The target was (3R)-hydroxymyristoyl-[acyl-carrier-protein] dehydratase.

Target sequence: MMQPEVLQQQRDDATHASLQLRLPAGLLWFRGHFPGHPILPGVTQINWAMQYAHQLLGIEAAFKGVEVVKFQQPLLPEQQVRLLLEWQPERGKLLFSYRVGGATASSGKIALCR

Starting antibody Fv: VH: EVQLVESGGGLVQPGGSLRLSCAASGFTSSSNVTNWVRQAPGKGLEWVGQIDTGTPTATTHYAESVKGRFTISRDDSKNSLYLQMNSLKTEDTAVYYCARIVFKLFEDHLYWGQGTTVTVSS VL: DIVMTQTPLSLSVTPGQPASISCKSSQSLLSIDYYSDYNWVLQKPGQSPQRLIYEISKRDSGVPDRFSGSGSGTDFTLKISRVEAEDVGVYYCMQFGLGFTFGQGTKLEIK

Every structure and binding outcome here came from computation rather than experiment.

## Step 1: light Y34->F and Y35->H

Light Y34 (each chain is numbered sequentially) grazed target V100 and G101. Its CDR-L1 neighbor Y35 rested against target Q73 and V100 and hydrogen-bonded to Q79 and the P74 backbone. The binder bearing both mutations was predicted to perform far below its parent, the starting design. No reliable pose emerged. Histidine may have been too short for tyrosine's bonds, but neither mutation was tested alone.

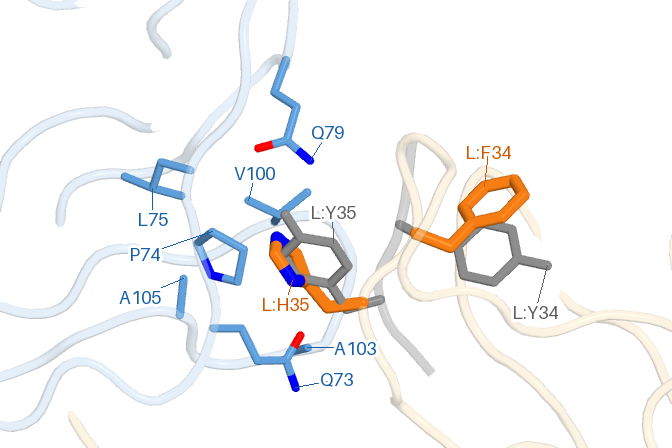
Light Y34->F and Y35->H, old side chains gray and new orange, with target Q73, P74, Q79 and V100 in blue. In every panel, a dashed line is a polar contact in that particular model; some don't hold up in repeat predictions, and the text doesn't count them.

## Step 2: light Y34->L

Light Y34, at the edge of target V100 and G101, changed alone. With leucine there, the parent was expected to remain much the better binder. The variant could not be placed confidently, which tyrosine's faint contacts did not explain.

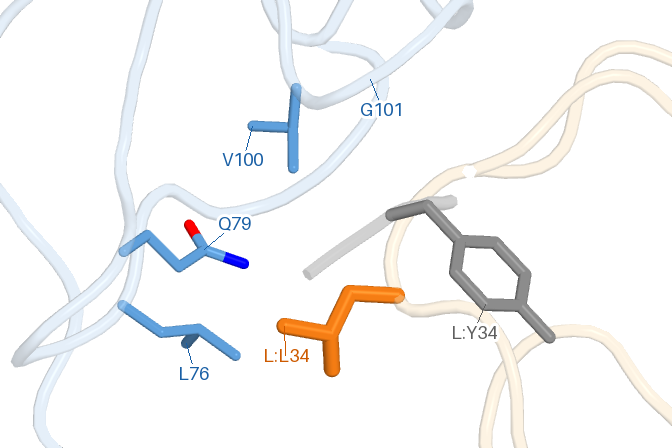
Light Y34->L overlaid on the parent's pose, near target V100 and G101.

## Step 3: heavy F103->Y and light Y35->P

Heavy F103, in CDR-H3, lay against target R82, R99 and G102, while light Y35 bonded to target P74 and Q79. Our model estimated that the pair greatly diminished binding. No convincing complex formed. Proline lacks both tyrosine's hydroxyl and a backbone NH, though either mutation could have been responsible.

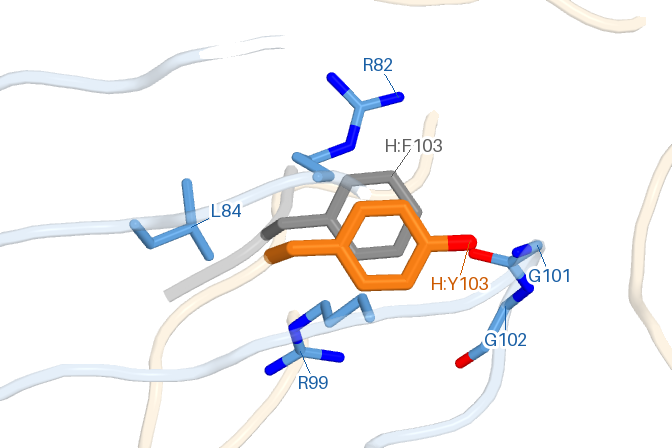
Heavy F103->Y overlaid on the parent's pose, near target R82, R99 and G102.

## Step 4: light D33->Y

Next came light D33, which only brushed target V100 and G101. Predicted affinity improved, and this variant became the parent. The tyrosine merely skimmed target Q79 and V100, and the heavy chain lost bonds to target Q8 and Q10 and packing against R99, leaving the gain unexplained.

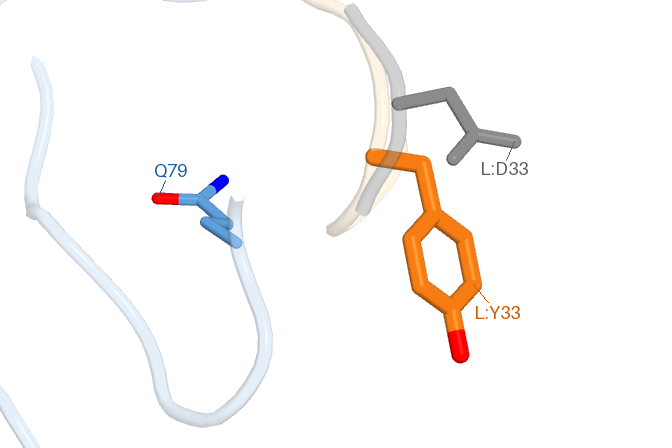
Light D33->Y beside target Q79.

## Step 5: heavy F103->L

Leucine was modeled in place of heavy F103, now resting on target R82 and L84, and it appeared to impair binding severely. It touched target R82, R99 and G102, but the pose shifted, trading bonds to target D12 and S97 for others to Q8 and Q10. The flat ring probably helped seat the heavy chain.

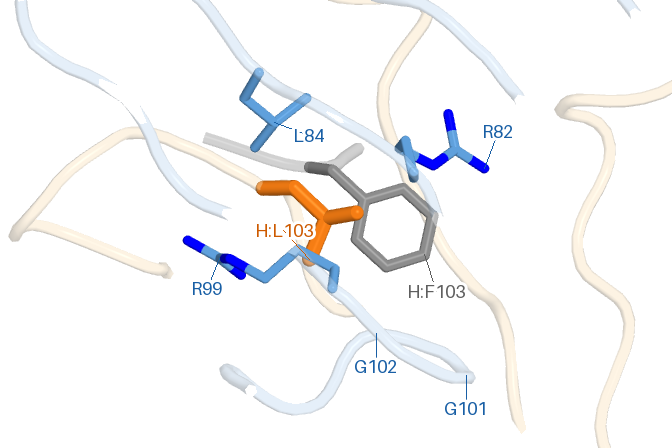
Heavy F103->L among target R82, L84, R99 and G102.

## Step 6: heavy G54->S

Heavy G54, in CDR-H2, lightly touched target Q8 and Q20. The binder bearing serine was predicted to fall far short of the parent. It had no dependable pose. Glycine fits tight spaces and unusual backbone angles, and this loop may have needed either property.

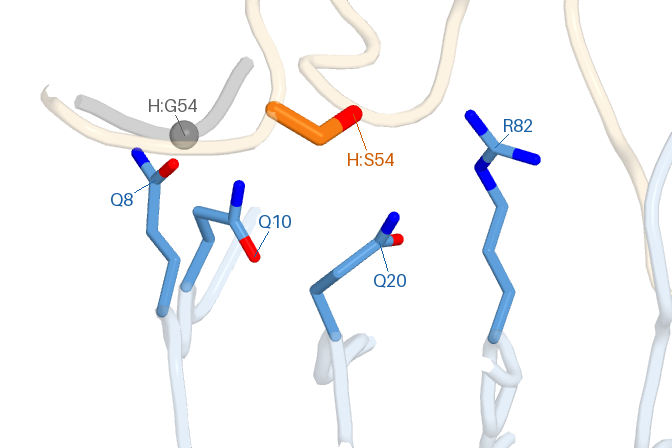
Heavy G54->S near target Q8, Q10 and Q20.

## Step 7: heavy F103->W and light Y33->I

Heavy F103 leaned on target R82 and L84, and light Y33 grazed target Q79 and V100. With both replaced, the parent was expected to bind far better than the variant. No pose was trustworthy. Tryptophan may have been too bulky, but its effect could not be separated from isoleucine's.

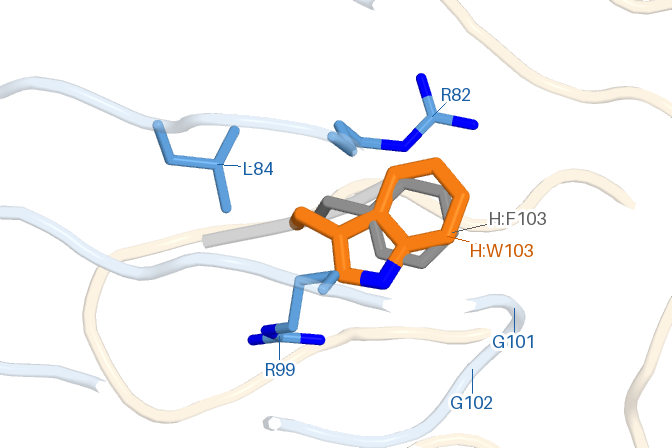
Heavy F103->W overlaid on the parent's pose, near target R82, L84 and R99.

## Step 8: heavy S29->T, light S36->E and light F96->M

Heavy S29 brushed target D12, light S36 brushed target A103, and light F96 in CDR-L3 covered target G102. Our model estimated that the trio sharply reduced binding. It found no reliable arrangement. Rings lie well against glycine's exposed backbone, so losing phenylalanine was one possible cause.

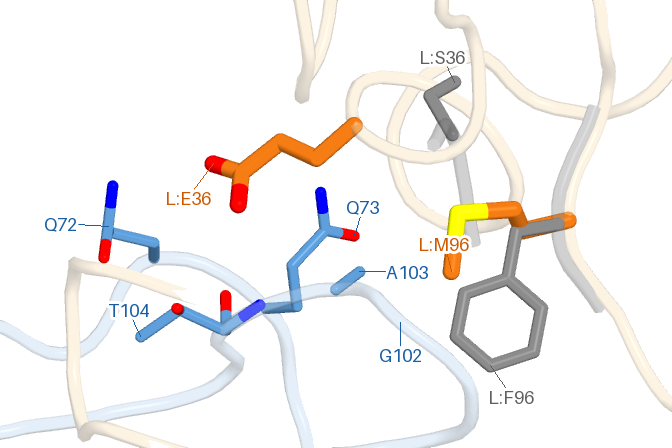
Light F96->M and S36->E overlaid on the parent's pose, near target G102 and A103.

## Step 9: heavy L105->W and light Y35->S

Heavy L105 nestled against target strand residues L84, E86, L95, F96 and S97, with a backbone hydrogen bond to S97. Light Y35 held target Q73, P74, Q79 and V100. Predicted affinity fell steeply. No credible pose remained, perhaps because tryptophan crowded one site, serine emptied the other, or both.

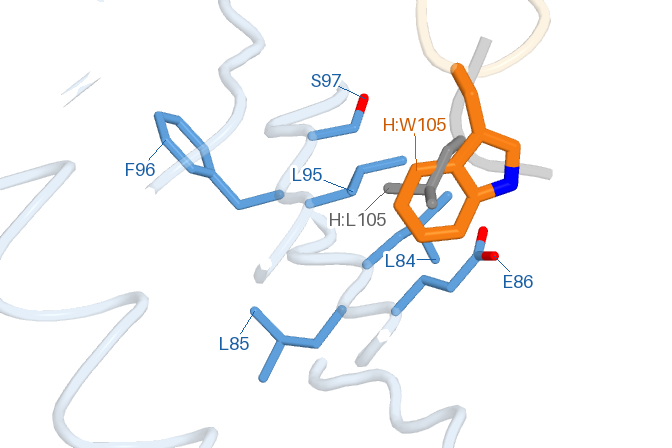
Heavy L105->W by target L84, L95 and S97.

## Step 10: heavy D52->I, light S36->D and light E55->D

Heavy D52 formed a salt bridge with target R82 and a hydrogen bond to Q20. Light S36 skimmed target A103, and light E55 bonded to target T104. Modeled together, the mutations appeared to weaken binding greatly. Placement was uncertain. Isoleucine cannot pair with arginine's charge, which may have contributed.

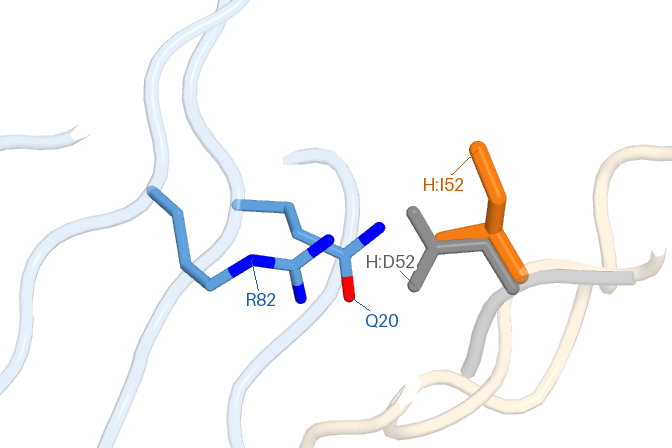
Heavy D52->I overlaid on the parent's pose, near target Q20 and R82.

## Step 11: heavy G54->H

Heavy G54, just within reach of target Q8 and Q20, became histidine. This binder was predicted to perform far below the parent. It lacked a reliable pose. Since small serine and larger histidine fared alike, the position seemed to need glycine itself.

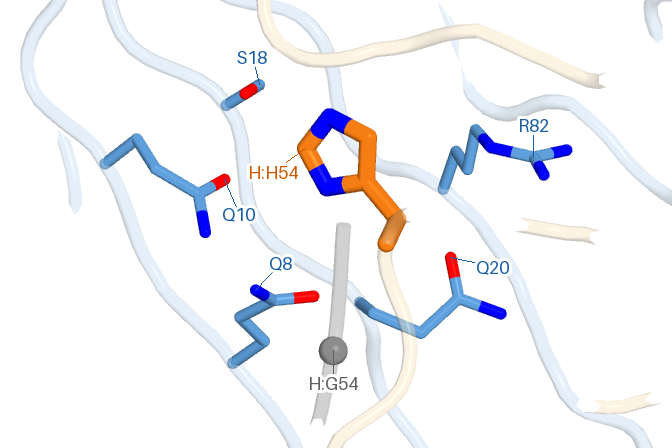
Heavy G54->H near target Q8, S18 and Q20.

## Step 12: heavy S30->H, S31->Q and L105->E

In CDR-H1, heavy S30 touched target Q10 and hydrogen-bonded to D12, while heavy S31 grazed target S18, R82 and L84. Heavy L105 lay against target L84 and L95. Against this variant, the parent was expected to stay far ahead. No clear pose emerged. Glutamate probably suited neither those leucines nor target E86, though the other mutations could also have mattered.

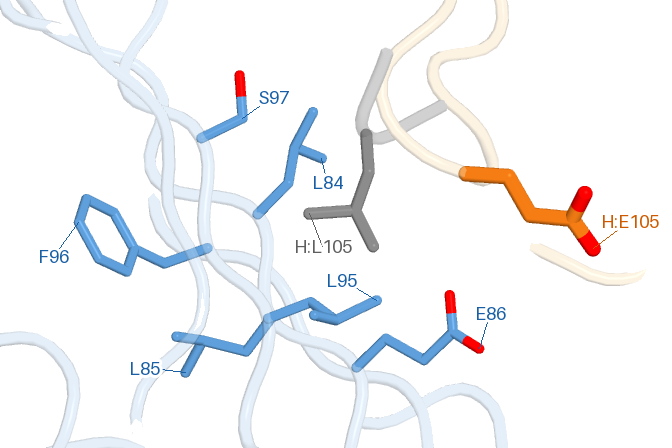
Heavy L105->E overlaid on the parent's pose, near target L84, E86 and L95.

## Step 13: light Y34->V and S36->P

Light Y34 now had no consistent target contact, and light S36 only brushed target A103. Our model estimated that the pair greatly boosted binding, and both were carried forward.

The new residues scarcely touched the target, but light Y35, between them, gained backbone-to-backbone hydrogen bonds with target G102 and A103. Heavy F103 regained target R99, while heavy K104 and E107 lost backbone bonds to it. Valine and proline restrict the backbone, so together they may have shaped the loop for pairing, as leucine at light 34 alone apparently had not.

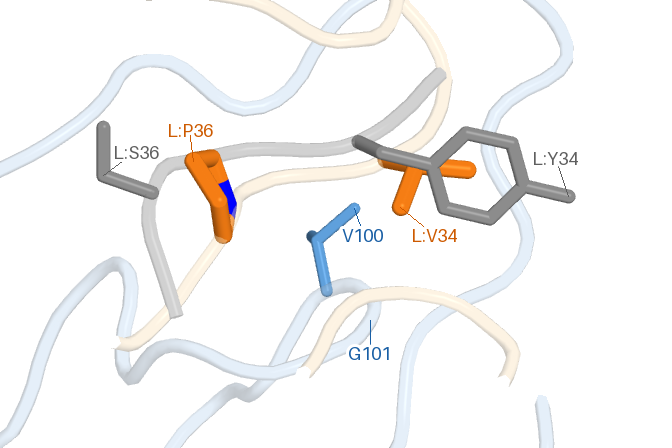
Light Y34->V and S36->P beside target V100 and G101.

## Step 14: light G97->Q

The next mutation replaced light G97, which skimmed target G101 and G102. Predicted affinity worsened, and the parent stayed. Glutamine only grazed target G101. Elsewhere, contacts came and went, with light I32 losing its backbone bond to target Q79. The added bulk may have nudged neighboring loops.

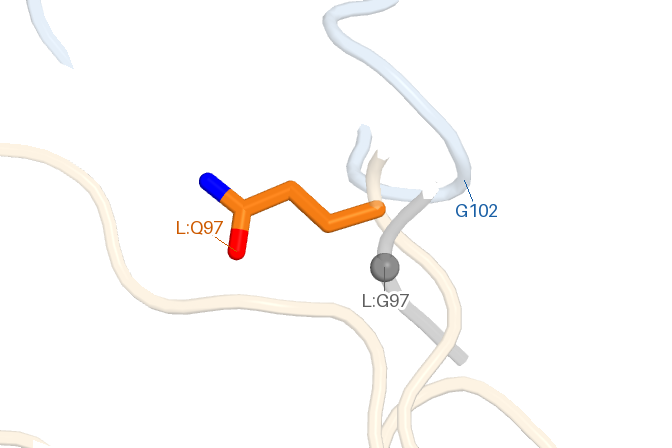
Light G97->Q beside target G102.

## Step 15: heavy S29->K and D52->Y

Heavy S29 brushed target D12, and heavy D52 engaged target Q20 and R82. When modeled, the pair appeared to impair binding severely. No dependable complex resulted. As in step 10, losing the salt bridge was a plausible cause that was never isolated.

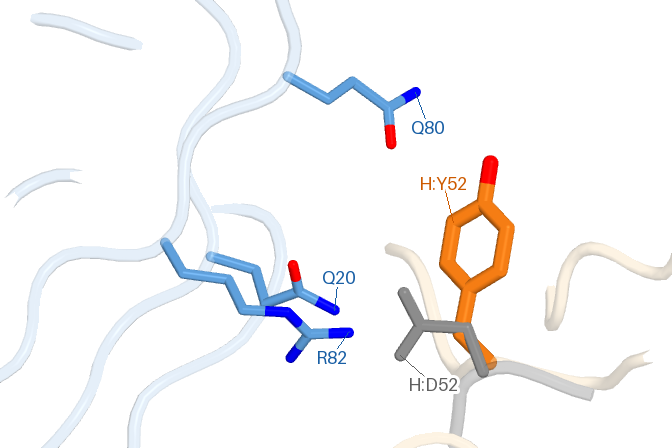
Heavy D52->Y overlaid on the parent's pose, near target Q20, Q80 and R82.

## Step 16: heavy S31->Q, heavy L105->V and light Y33->N

Heavy S31 grazed target S18, R82 and L84, heavy L105 covered the patch around target L95, and light Y33 now leaned on target E78. The binder bearing all three mutations was predicted to outperform the parent, and replaced it.

Heavy Q31 hydrogen-bonded to target S18, Q20 and R82 and pressed against L84. Heavy V105 kept the hydrophobic patch and the backbone bond to target S97, while light N33 made only glancing contacts. Glutamine's longer reach may have helped, but no mutation could be credited alone, and the same glutamine had not rescued step 12.

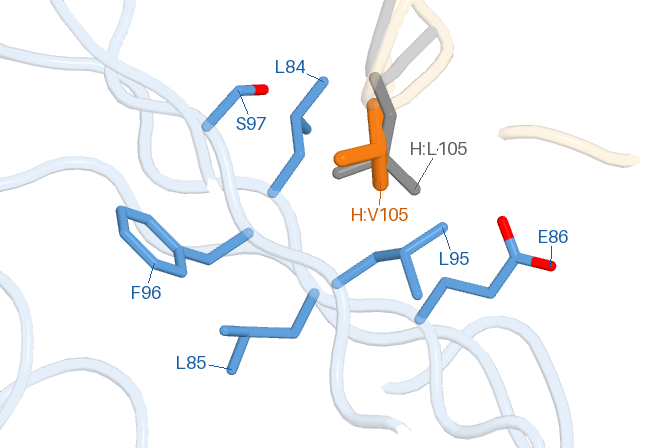
Heavy L105->V against target L84, L85, L95, F96 and S97.

## The resulting design

The step 16 variant ranked best overall, with predicted binding far better than the start's. It differed from the start by heavy S31->Q and L105->V and light D33->N, Y34->V and S36->P.

Final sequence: VH: EVQLVESGGGLVQPGGSLRLSCAASGFTSSQNVTNWVRQAPGKGLEWVGQIDTGTPTATTHYAESVKGRFTISRDDSKNSLYLQMNSLKTEDTAVYYCARIVFKVFEDHLYWGQGTTVTVSS VL: DIVMTQTPLSLSVTPGQPASISCKSSQSLLSINVYPDYNWVLQKPGQSPQRLIYEISKRDSGVPDRFSGSGSGTDFTLKISRVEAEDVGVYYCMQFGLGFTFGQGTKLEIK

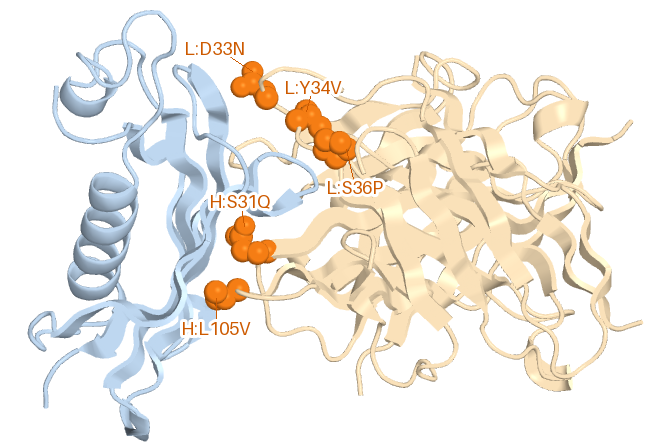
The final complex, target pale blue and binder pale orange, with side chains that differ from the start as orange spheres.

## What the predictions favored

On the heavy chain, the predictions favored polar residues facing the target's polar strand surface: S30 at target D12, and Q31 at target S18, Q20 and R82. Acidic heavy D52 and D108 paired with target R82 and R99, and heavy F103 laid its ring against both arginines. A modest aliphatic residue at heavy 105 covered target L84 and L95, with heavy F106 alongside.

On the light chain, they favored Y35, flanked by valine and proline, bonding through its side chain to target P74 and Q79 and through its backbone to target V100, G102 and A103. Light F96 supplied a ring over target G102.

Single mutations argued against side chains at heavy G54, glutamine at light 97, and leucine at heavy 103 or light 34. Combined mutations argued, less firmly, against replacing light Y35 or heavy D52, and against great bulk or negative charge at heavy 105. Faint contact with the target did not make a position safe to change.